# Shaping a nanobody interface with a *Marinococcus* aldolase

The target is 4-hydroxy-4-methyl-2-oxoglutarate aldolase from *Marinococcus*.

Target sequence: MGRTADICDEYGNEVFVANEPFLSHGPARSFEGPIETVRVFEDNVLVEQALGDIPAGSILVVDGGGSSRRALLGDNLAEIAVNRGLAGIIVNGAIRDSDELREMDVRVFSRFTNPRKSVKEGRGERSIPVDFADVTWTPGDYVYADSDGIVLLPAKS

Starting nanobody, numbered sequentially along the chain: QVQLVESGGGLVQAGDSLRVSCAGSGFTFFLRPMGWFRQAPGKEREFVASIFFDGDTNYADSVRGRFTISRDNAESMMYLQMNSLKPEDTAVYYCAAAKSWNVPLTSADEVAYWGQGTQVTVSS

Predicted complex (target, then binder):
Amino acid sequence: MGRTADICDEYGNEVFVANEPFLSHGPARSFEGPIETVRVFEDNVLVEQALGDIPAGSILVVDGGGSSRRALLGDNLAEIAVNRGLAGIIVNGAIRDSDELREMDVRVFSRFTNPRKSVKEGRGERSIPVDFADVTWTPGDYVYADSDGIVLLPAKS
Amino acid sequence: QVQLVESGGGLVQAGDSLRVSCAGSGFTFFLRPMGWFRQAPGKEREFVASIFFDGDTNYADSVRGRFTISRDNAESMMYLQMNSLKPEDTAVYYCAAAKSWNVPLTSADEVAYWGQGTQVTVSS
């Protein structure tokens, strides 16, 4: 039984499951860590900024508004995450360079893929609660992700 | 069935080192804050050290700098390295598992499961 299933069996309604399908990119089957958040729309300036400065071991949660129309991340930004030891990236939106990501030591989940890049106007917010996939993602929460899905554990109160 | 099994206790001389271990089974070890408590004869069980599921640690003042807690989530093991042991460290050492993932375990009220204990005796 996988780690996300074990967590759900033991903790029931105290933990939250992301109730949307995600595409897995990269060779790793699982990842875990504390989350940091960004909220953007078809603009990846803050995504790159966050990848460059959040702590090692973090997961970046990118709320792209569910847009399938422009990629928020490709192989160049994923390489930043690899080089800085980030645990993973979860994208409510699109990514590109899936074939390149498959050959990288990177952990990316996304709703979509799209070959078209984002604009670079610098719009959005960081380090705020975001809502998607029936879950509120609050900076500092802990996430486990594997082949069965994504489980969010609220930070201690 | 939750089980916590301690090992590695024994008799040592003051100033010596000793490592005790705890094997956990029957629960999601990797997510559970774990800790060590100890009880000397005639005294209440007292907090020694704890380690959160993400690796953050806490120590009682009486052991800080001498004891090191660690965990191996892959093997479901927790350890306590005890250096510079003193006669007042003599006690039964208990492995403890917290009530939930979000309890940073610093008091007995926060413990869901206890081991049977291992005796550590430090002679002068």

All structures here are computed, and every effect comes from comparing predicted interfaces rather than from measurement.

## Aromatic residues of the binding loops

Should F30H/N102A be made, recognition of the target is predicted to deteriorate. In the parent sequence, Phe30 of CDR1 rests against the target's Arg3, Ile7 and Tyr144, while Asn102 of CDR3 meets its Lys156. The variant cannot be placed reliably, but a more polar ring and a shortened side chain plausibly cover these surfaces less well.

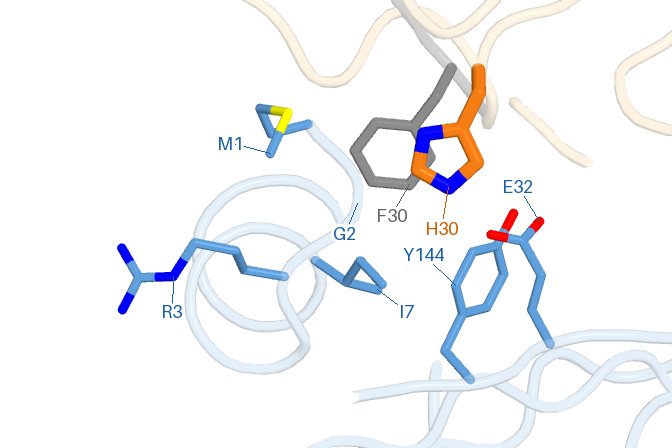
F30H near target Arg3, Ile7 and Tyr144, with the old side chain in gray, the new one in orange and target residues in blue. Here and below, any dashes link polar atoms that lie close in one sampled model; a bond that most other predictions lack is treated as absent in the text.

With F52M/W101F, the nanobody is expected to bind less tightly. Trp101 of CDR3 spans target Tyr11, Glu14, Val15 and Leu153, whereas Phe52 of CDR2 only grazes target Lys156. Shrinking the broad indole ring seems the likelier cause, although no dependable pose emerges to support this.

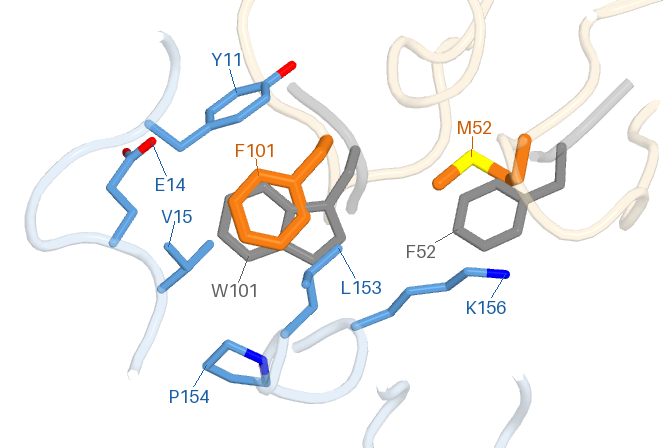
W101F and F52M with target Tyr11, Glu14, Val15, Leu153 and Lys156.

With F27W/F30Y in place, predicted binding falls. Both mutations enlarge CDR1 rings: Phe27 lies at the fringe of target Glu10, and Phe30 sits against target Arg3, Ile7 and Tyr144. A hydroxyl may be awkward to bury there, but the variant's placement is uncertain.

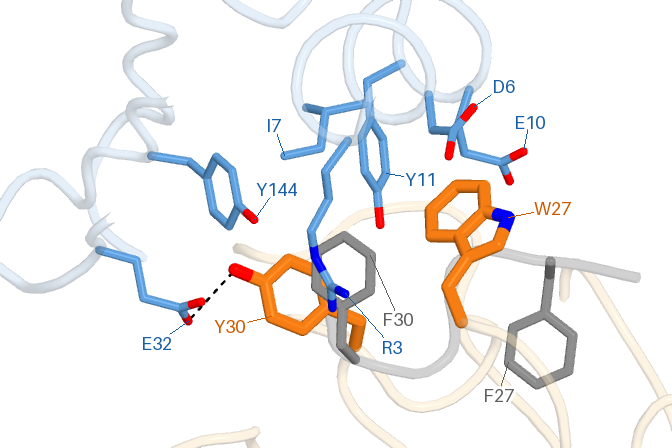
F30Y and F27W with target Arg3, Ile7, Glu10 and Tyr144.

## The helical face from Asp6 to Glu14

Modelled binding after T28H/S100M deteriorates sharply, leaving no trustworthy pose. Thr28 of CDR1 lies against target Asp6 and Glu10, hydrogen bonding to the latter through both backbone and side chain. Ser100 of CDR3 scarcely reaches target Tyr11 and Glu14. Histidine may be too bulky so near the helix, and methionine offers no charge to complement it.

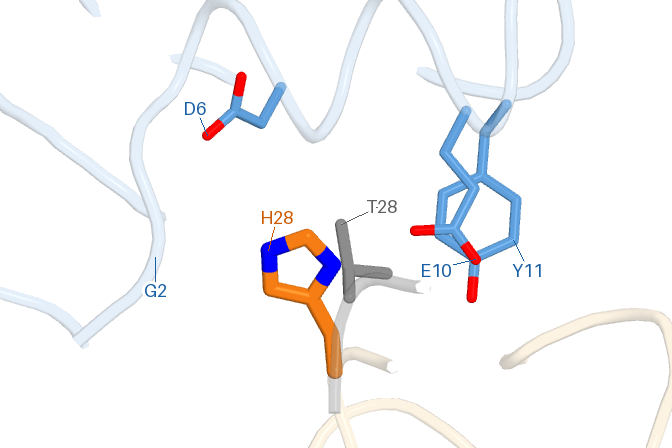
T28H beside target Asp6, Glu10 and Tyr11.

Swapping in F30N/N102Y yields a much weaker predicted binder, with no settled orientation. Small, polar asparagine is probably a poor substitute for the ring lying on target Ile7 and Tyr144, and tyrosine at position 102 could crowd target Lys156.

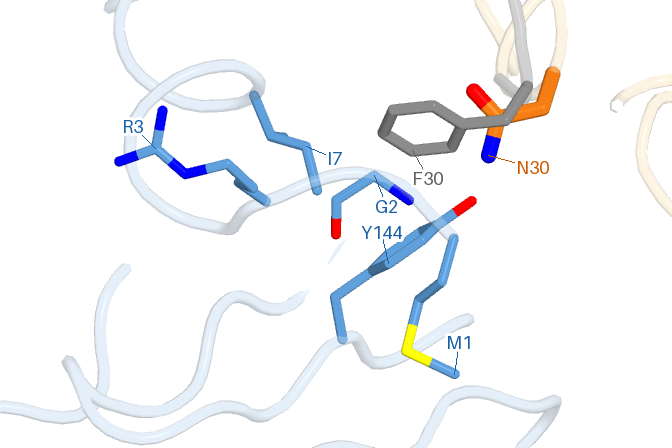
F30N near target Arg3, Ile7 and Tyr144.

Carrying R32L/S100Y, the nanobody is expected to attach far less firmly. Arg32 of CDR1 forms a salt bridge with target Glu10 that leucine cannot reproduce, while tyrosine adds bulk near target Tyr11 and Glu14. Lost charge pairing is a reasonable explanation, though the new contacts are unresolved.

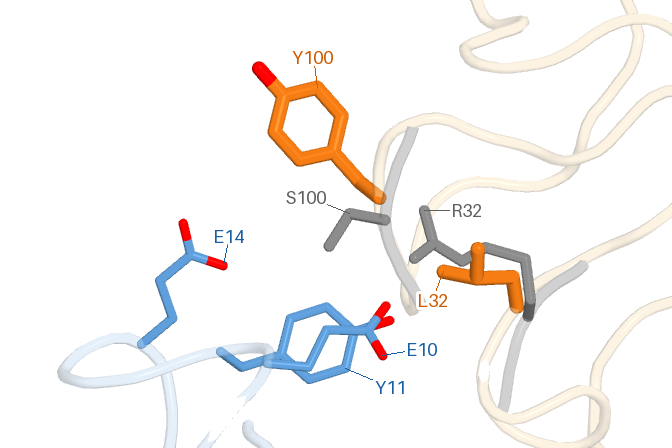
S100Y and R32L, laid onto the parent's pose, with target Glu10, Tyr11 and Glu14.

Should F27A/S100K be made, recognition is predicted to improve. Where serine hardly made contact, Lys100 lies along target Tyr11 and forms a salt bridge with Glu14, suggesting that its hydrocarbon stem and charged tip both suit the site. Ala27 settles against target Asp6, and the binder's Lys99 gains a backbone hydrogen bond to target Tyr11. These gains apparently outweigh losing Thr28's hydrogen bonds to target Glu10 and Leu31's contact with target Leu153. This variant becomes the parent sequence.

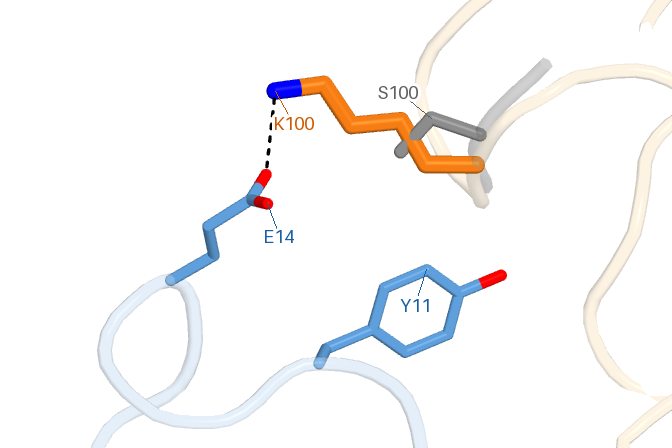
S100K beside target Tyr11 and Glu14.

With K99R/V103H, the nanobody is expected to bind more tightly. Arg99 of CDR3 retains the backbone hydrogen bond to target Tyr11 and adds a salt bridge to Glu14, perhaps through its longer reach. The binder's Thr28 also comes against that tyrosine. Neither residue at position 103 touches the target consistently, so arginine is the likelier contributor, though its effect is not isolated. Both mutations join the parent sequence.

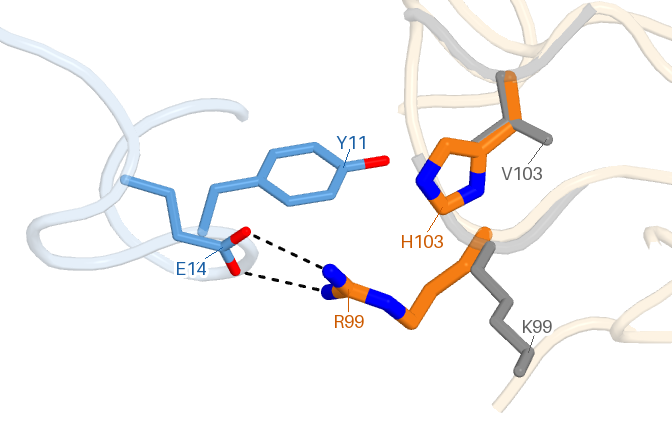
K99R and V103H with target Tyr11 and Glu14.

With T28Q/R32G in place, predicted binding falls steeply and the pose becomes indeterminate. Glycine removes the salt bridge to target Glu10 and may loosen CDR1. Glutamine may also be too long for the space threonine occupies against target Asp6, Glu10 and Tyr11.

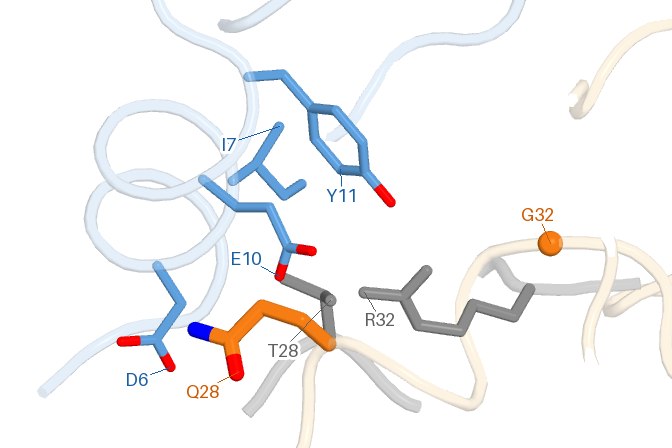
T28Q and R32G, laid onto the parent's pose, with target Asp6, Ile7, Glu10 and Tyr11.

## The strand surface and adjoining loop

Computed binding after F53Y/N102E deteriorates markedly. Tyr53 of CDR2 meets target Tyr142 just as phenylalanine does, and Glu102 rests against target Lys156, where the parent's asparagine only skims the stretch from Pro154 to Ser157. These contacts do not explain the loss.

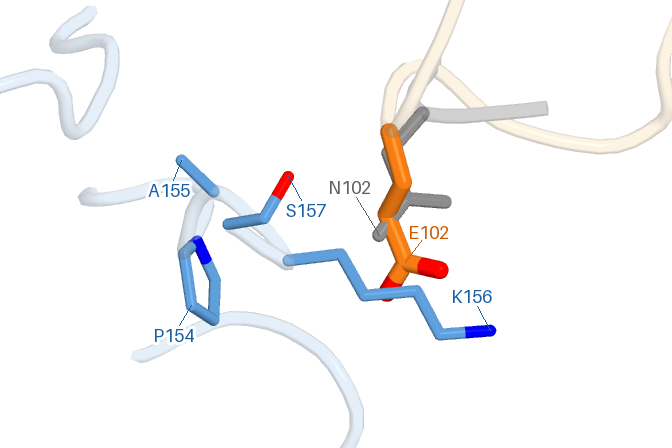
N102E beside target Pro154, Ala155, Lys156 and Ser157.

Introducing L31I/K100S gives a far weaker binder in the prediction. In CDR1, Leu31 touches target Ile7 and Tyr11, whereas Ile31 touches Tyr11, Tyr144 and Leu153. Ser100 forfeits the salt bridge to target Glu14 and, like Thr28, loses its packing against Tyr11. The binder's Phe52, Asp56 and Asn102 gain contacts at target Lys156 and Ser157, but these apparently cannot offset a poorer hold on the helical face.

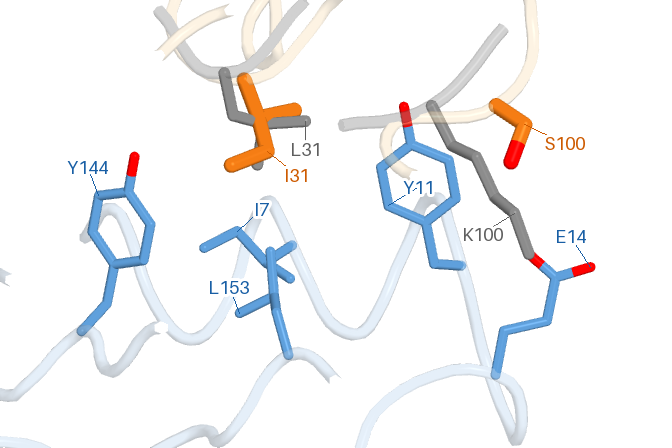
L31I and K100S with target Ile7, Tyr11, Glu14, Tyr144 and Leu153.

Carrying F30E/L31V, the nanobody is predicted to attach much less firmly. Glu30 exchanges aromatic packing for a position near the target's Glu32, where like charges probably repel. The pose shifts: Val31 moves from target Ile7 and Tyr11 to Tyr142, Tyr144 and Leu153, and Thr28 leaves target Asp6, Glu10 and Tyr11 for Ile7. New contacts from Arg32 to target Tyr11 and from Phe52 to target Lys156 do not compensate.

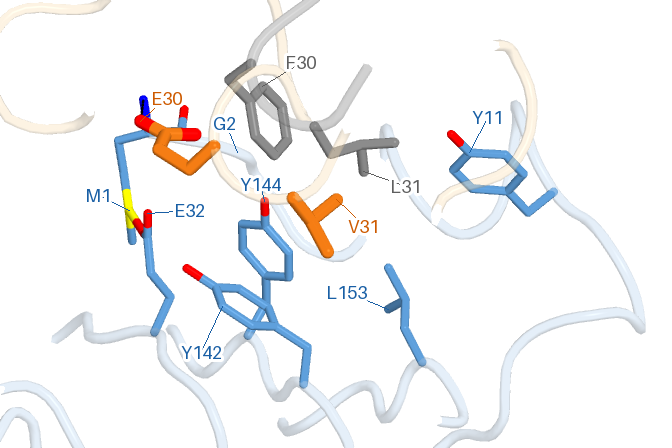
L31V and F30E with target Tyr11, Glu32, Tyr142, Tyr144 and Leu153.

## Around Glu10, Tyr11 and Glu14

Should R32I/R99I be made, recognition is expected to deteriorate. Ile32 merely brushes target Tyr11, and Ile99 preserves the backbone hydrogen bond to it, but the arginines' salt bridges to target Glu10 and Glu14 disappear. Hydrophobic side chains seem poor replacements opposite these acids.

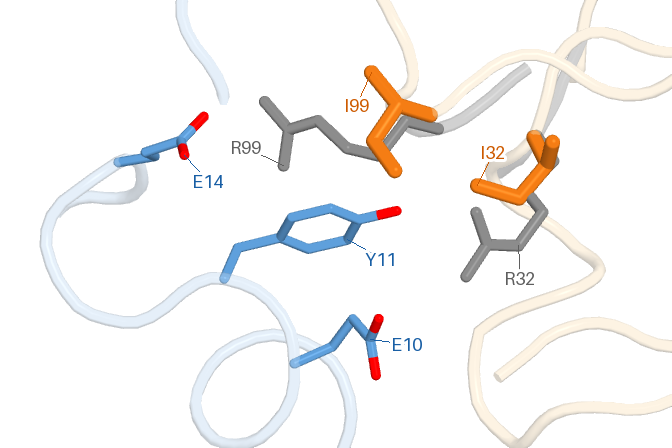
R99I and R32I with target Glu10, Tyr11 and Glu14.

With R99Y/K100V, the nanobody is predicted to bind far less tightly. No reliable arrangement is found, but neither new side chain can form the salt bridges that Arg99 and Lys100 make with target Glu14. Valine also lacks the long stem that lies along target Tyr11.

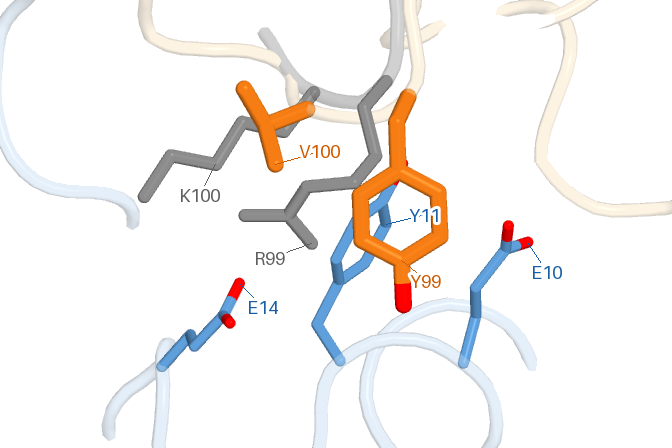
K100V and R99Y with target Glu10, Tyr11 and Glu14.

With R99K/K100L in place, modelled binding drops substantially. Lys99 keeps the backbone hydrogen bond to target Tyr11 and Leu100 still leans on that residue, yet neither pairs with target Glu14. Thr28 also loses target Asp6 and Tyr11, while Phe52, Asp56 and Asn102 again gain contacts at target Lys156 and Ser157. Packing without charge pairing appears insufficient in this part of CDR3.

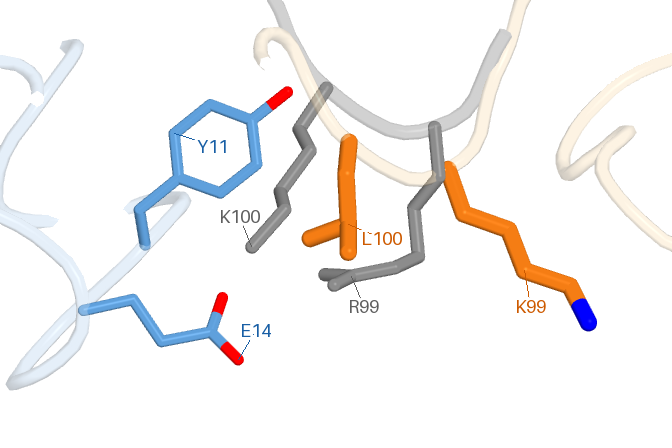
K100L and R99K beside target Tyr11 and Glu14.

Predicted binding after T28V/A98G improves. Val28 retains threonine's contacts with target Asp6, Glu10 and Tyr11 and adds Ile7. Threonine no longer hydrogen bonds to that glutamate in the parent, so exchanging its hydroxyl for a methyl plausibly adds nonpolar contact at little cost. Position 98 of CDR3 makes no persistent contact before or after, although glycine could act through loop conformation. Both mutations pass into the parent sequence.

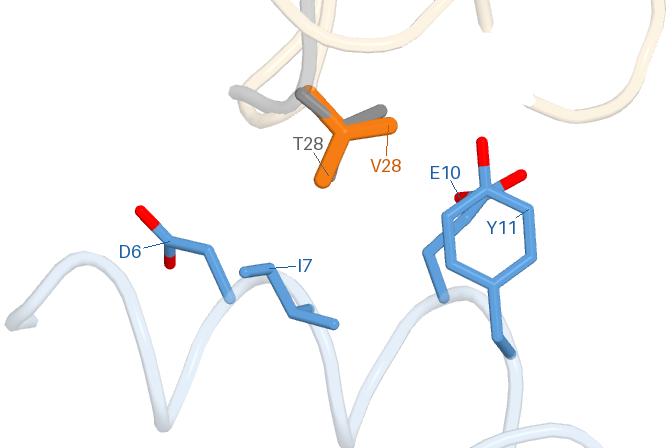
T28V beside target Asp6, Ile7, Glu10 and Tyr11.

## Phe30 and the CDR2 rings

Substituting F30Y/F52K produces a much weaker predicted binder that cannot be positioned with confidence. In the parent, Phe30 still lies on target Arg3, Ile7 and Tyr144, and Phe52 now rests against target Lys156. Lysine at position 52 may be repelled there, compounding any cost of the added hydroxyl at position 30.

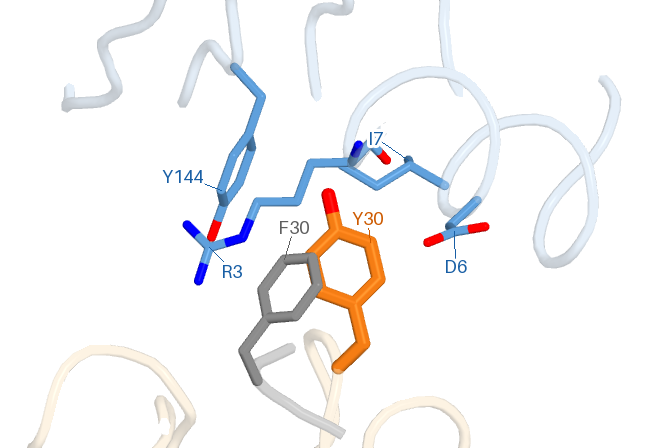
F30Y, laid onto the parent's pose, with target Arg3, Asp6, Ile7 and Tyr144.

Carrying F30R/F53Y, the nanobody is expected to attach far less firmly. Arginine would bring positive charge towards target Arg3 in place of a nonpolar ring, and Tyr53 would add a hydroxyl near target Tyr142. Without a credible pose, either explanation remains tentative.

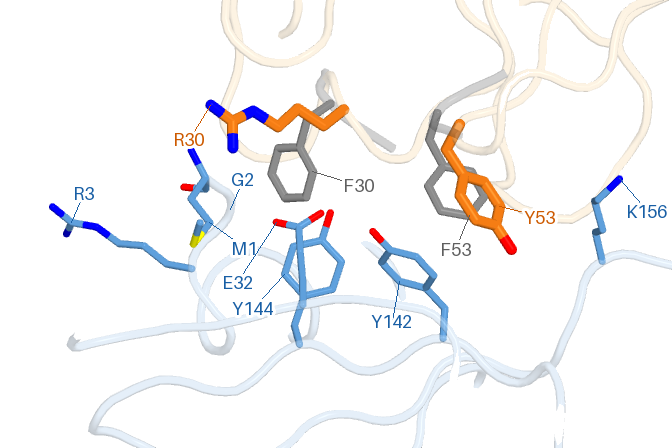
F30R and F53Y with target Arg3, Glu32, Tyr142, Tyr144 and Lys156.

## What the target asks of a binder

The best design carries F27A/T28V/A98G/K99R/S100K/V103H. It is predicted to bind far better than the starting nanobody, with moderate confidence in the modelled interface.

Its sequence is: QVQLVESGGGLVQAGDSLRVSCAGSGAVFFLRPMGWFRQAPGKEREFVASIFFDGDTNYADSVRGRFTISRDNAESMMYLQMNSLKPEDTAVYYCAAGRKWNHPLTSADEVAYWGQGTQVTVSS

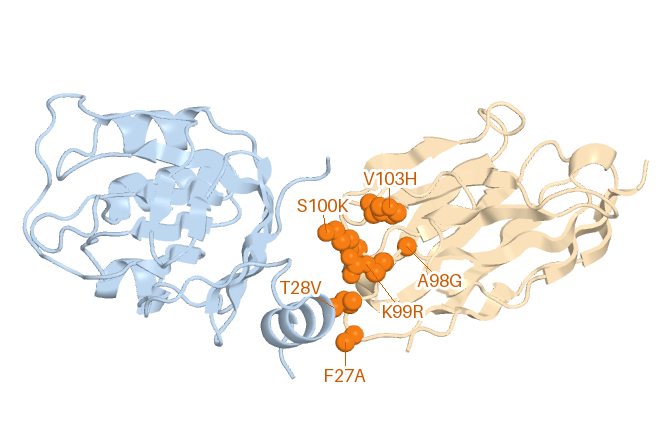
The whole final complex, with the target in pale blue, the binder in pale orange and side chains that differ from the start as orange spheres.

The predictions favor long, positively charged side chains opposite the target's acidic face: Arg32 for target Glu10, and Arg99 and Lys100 for target Glu14 and Tyr11. Close to target Asp6, they favor compact nonpolar residues, Ala27 and Val28. Because mutations come in pairs, each positional preference is an inference.

The favored design also keeps its hydrophobic contacts. Phe30 and Leu31 cover target Ile7 and Tyr144, and Phe53 meets target Tyr142. Trp101 stretches from target Tyr11 to Leu153 and hydrogen bonds to the backbone of Pro154. Phe52, Asp56 and Asn102 engage target Lys156, although gains there do not rescue variants that weaken the helical contacts.

The predictions argue against replacing Phe30 with a polar or charged residue, even tyrosine, and against enlarging position 28, placing a β-branched residue at 31, adding a hydroxyl at 53 or shrinking Trp101. They also consistently disfavor giving up the salt bridges to the target's Glu10 and Glu14.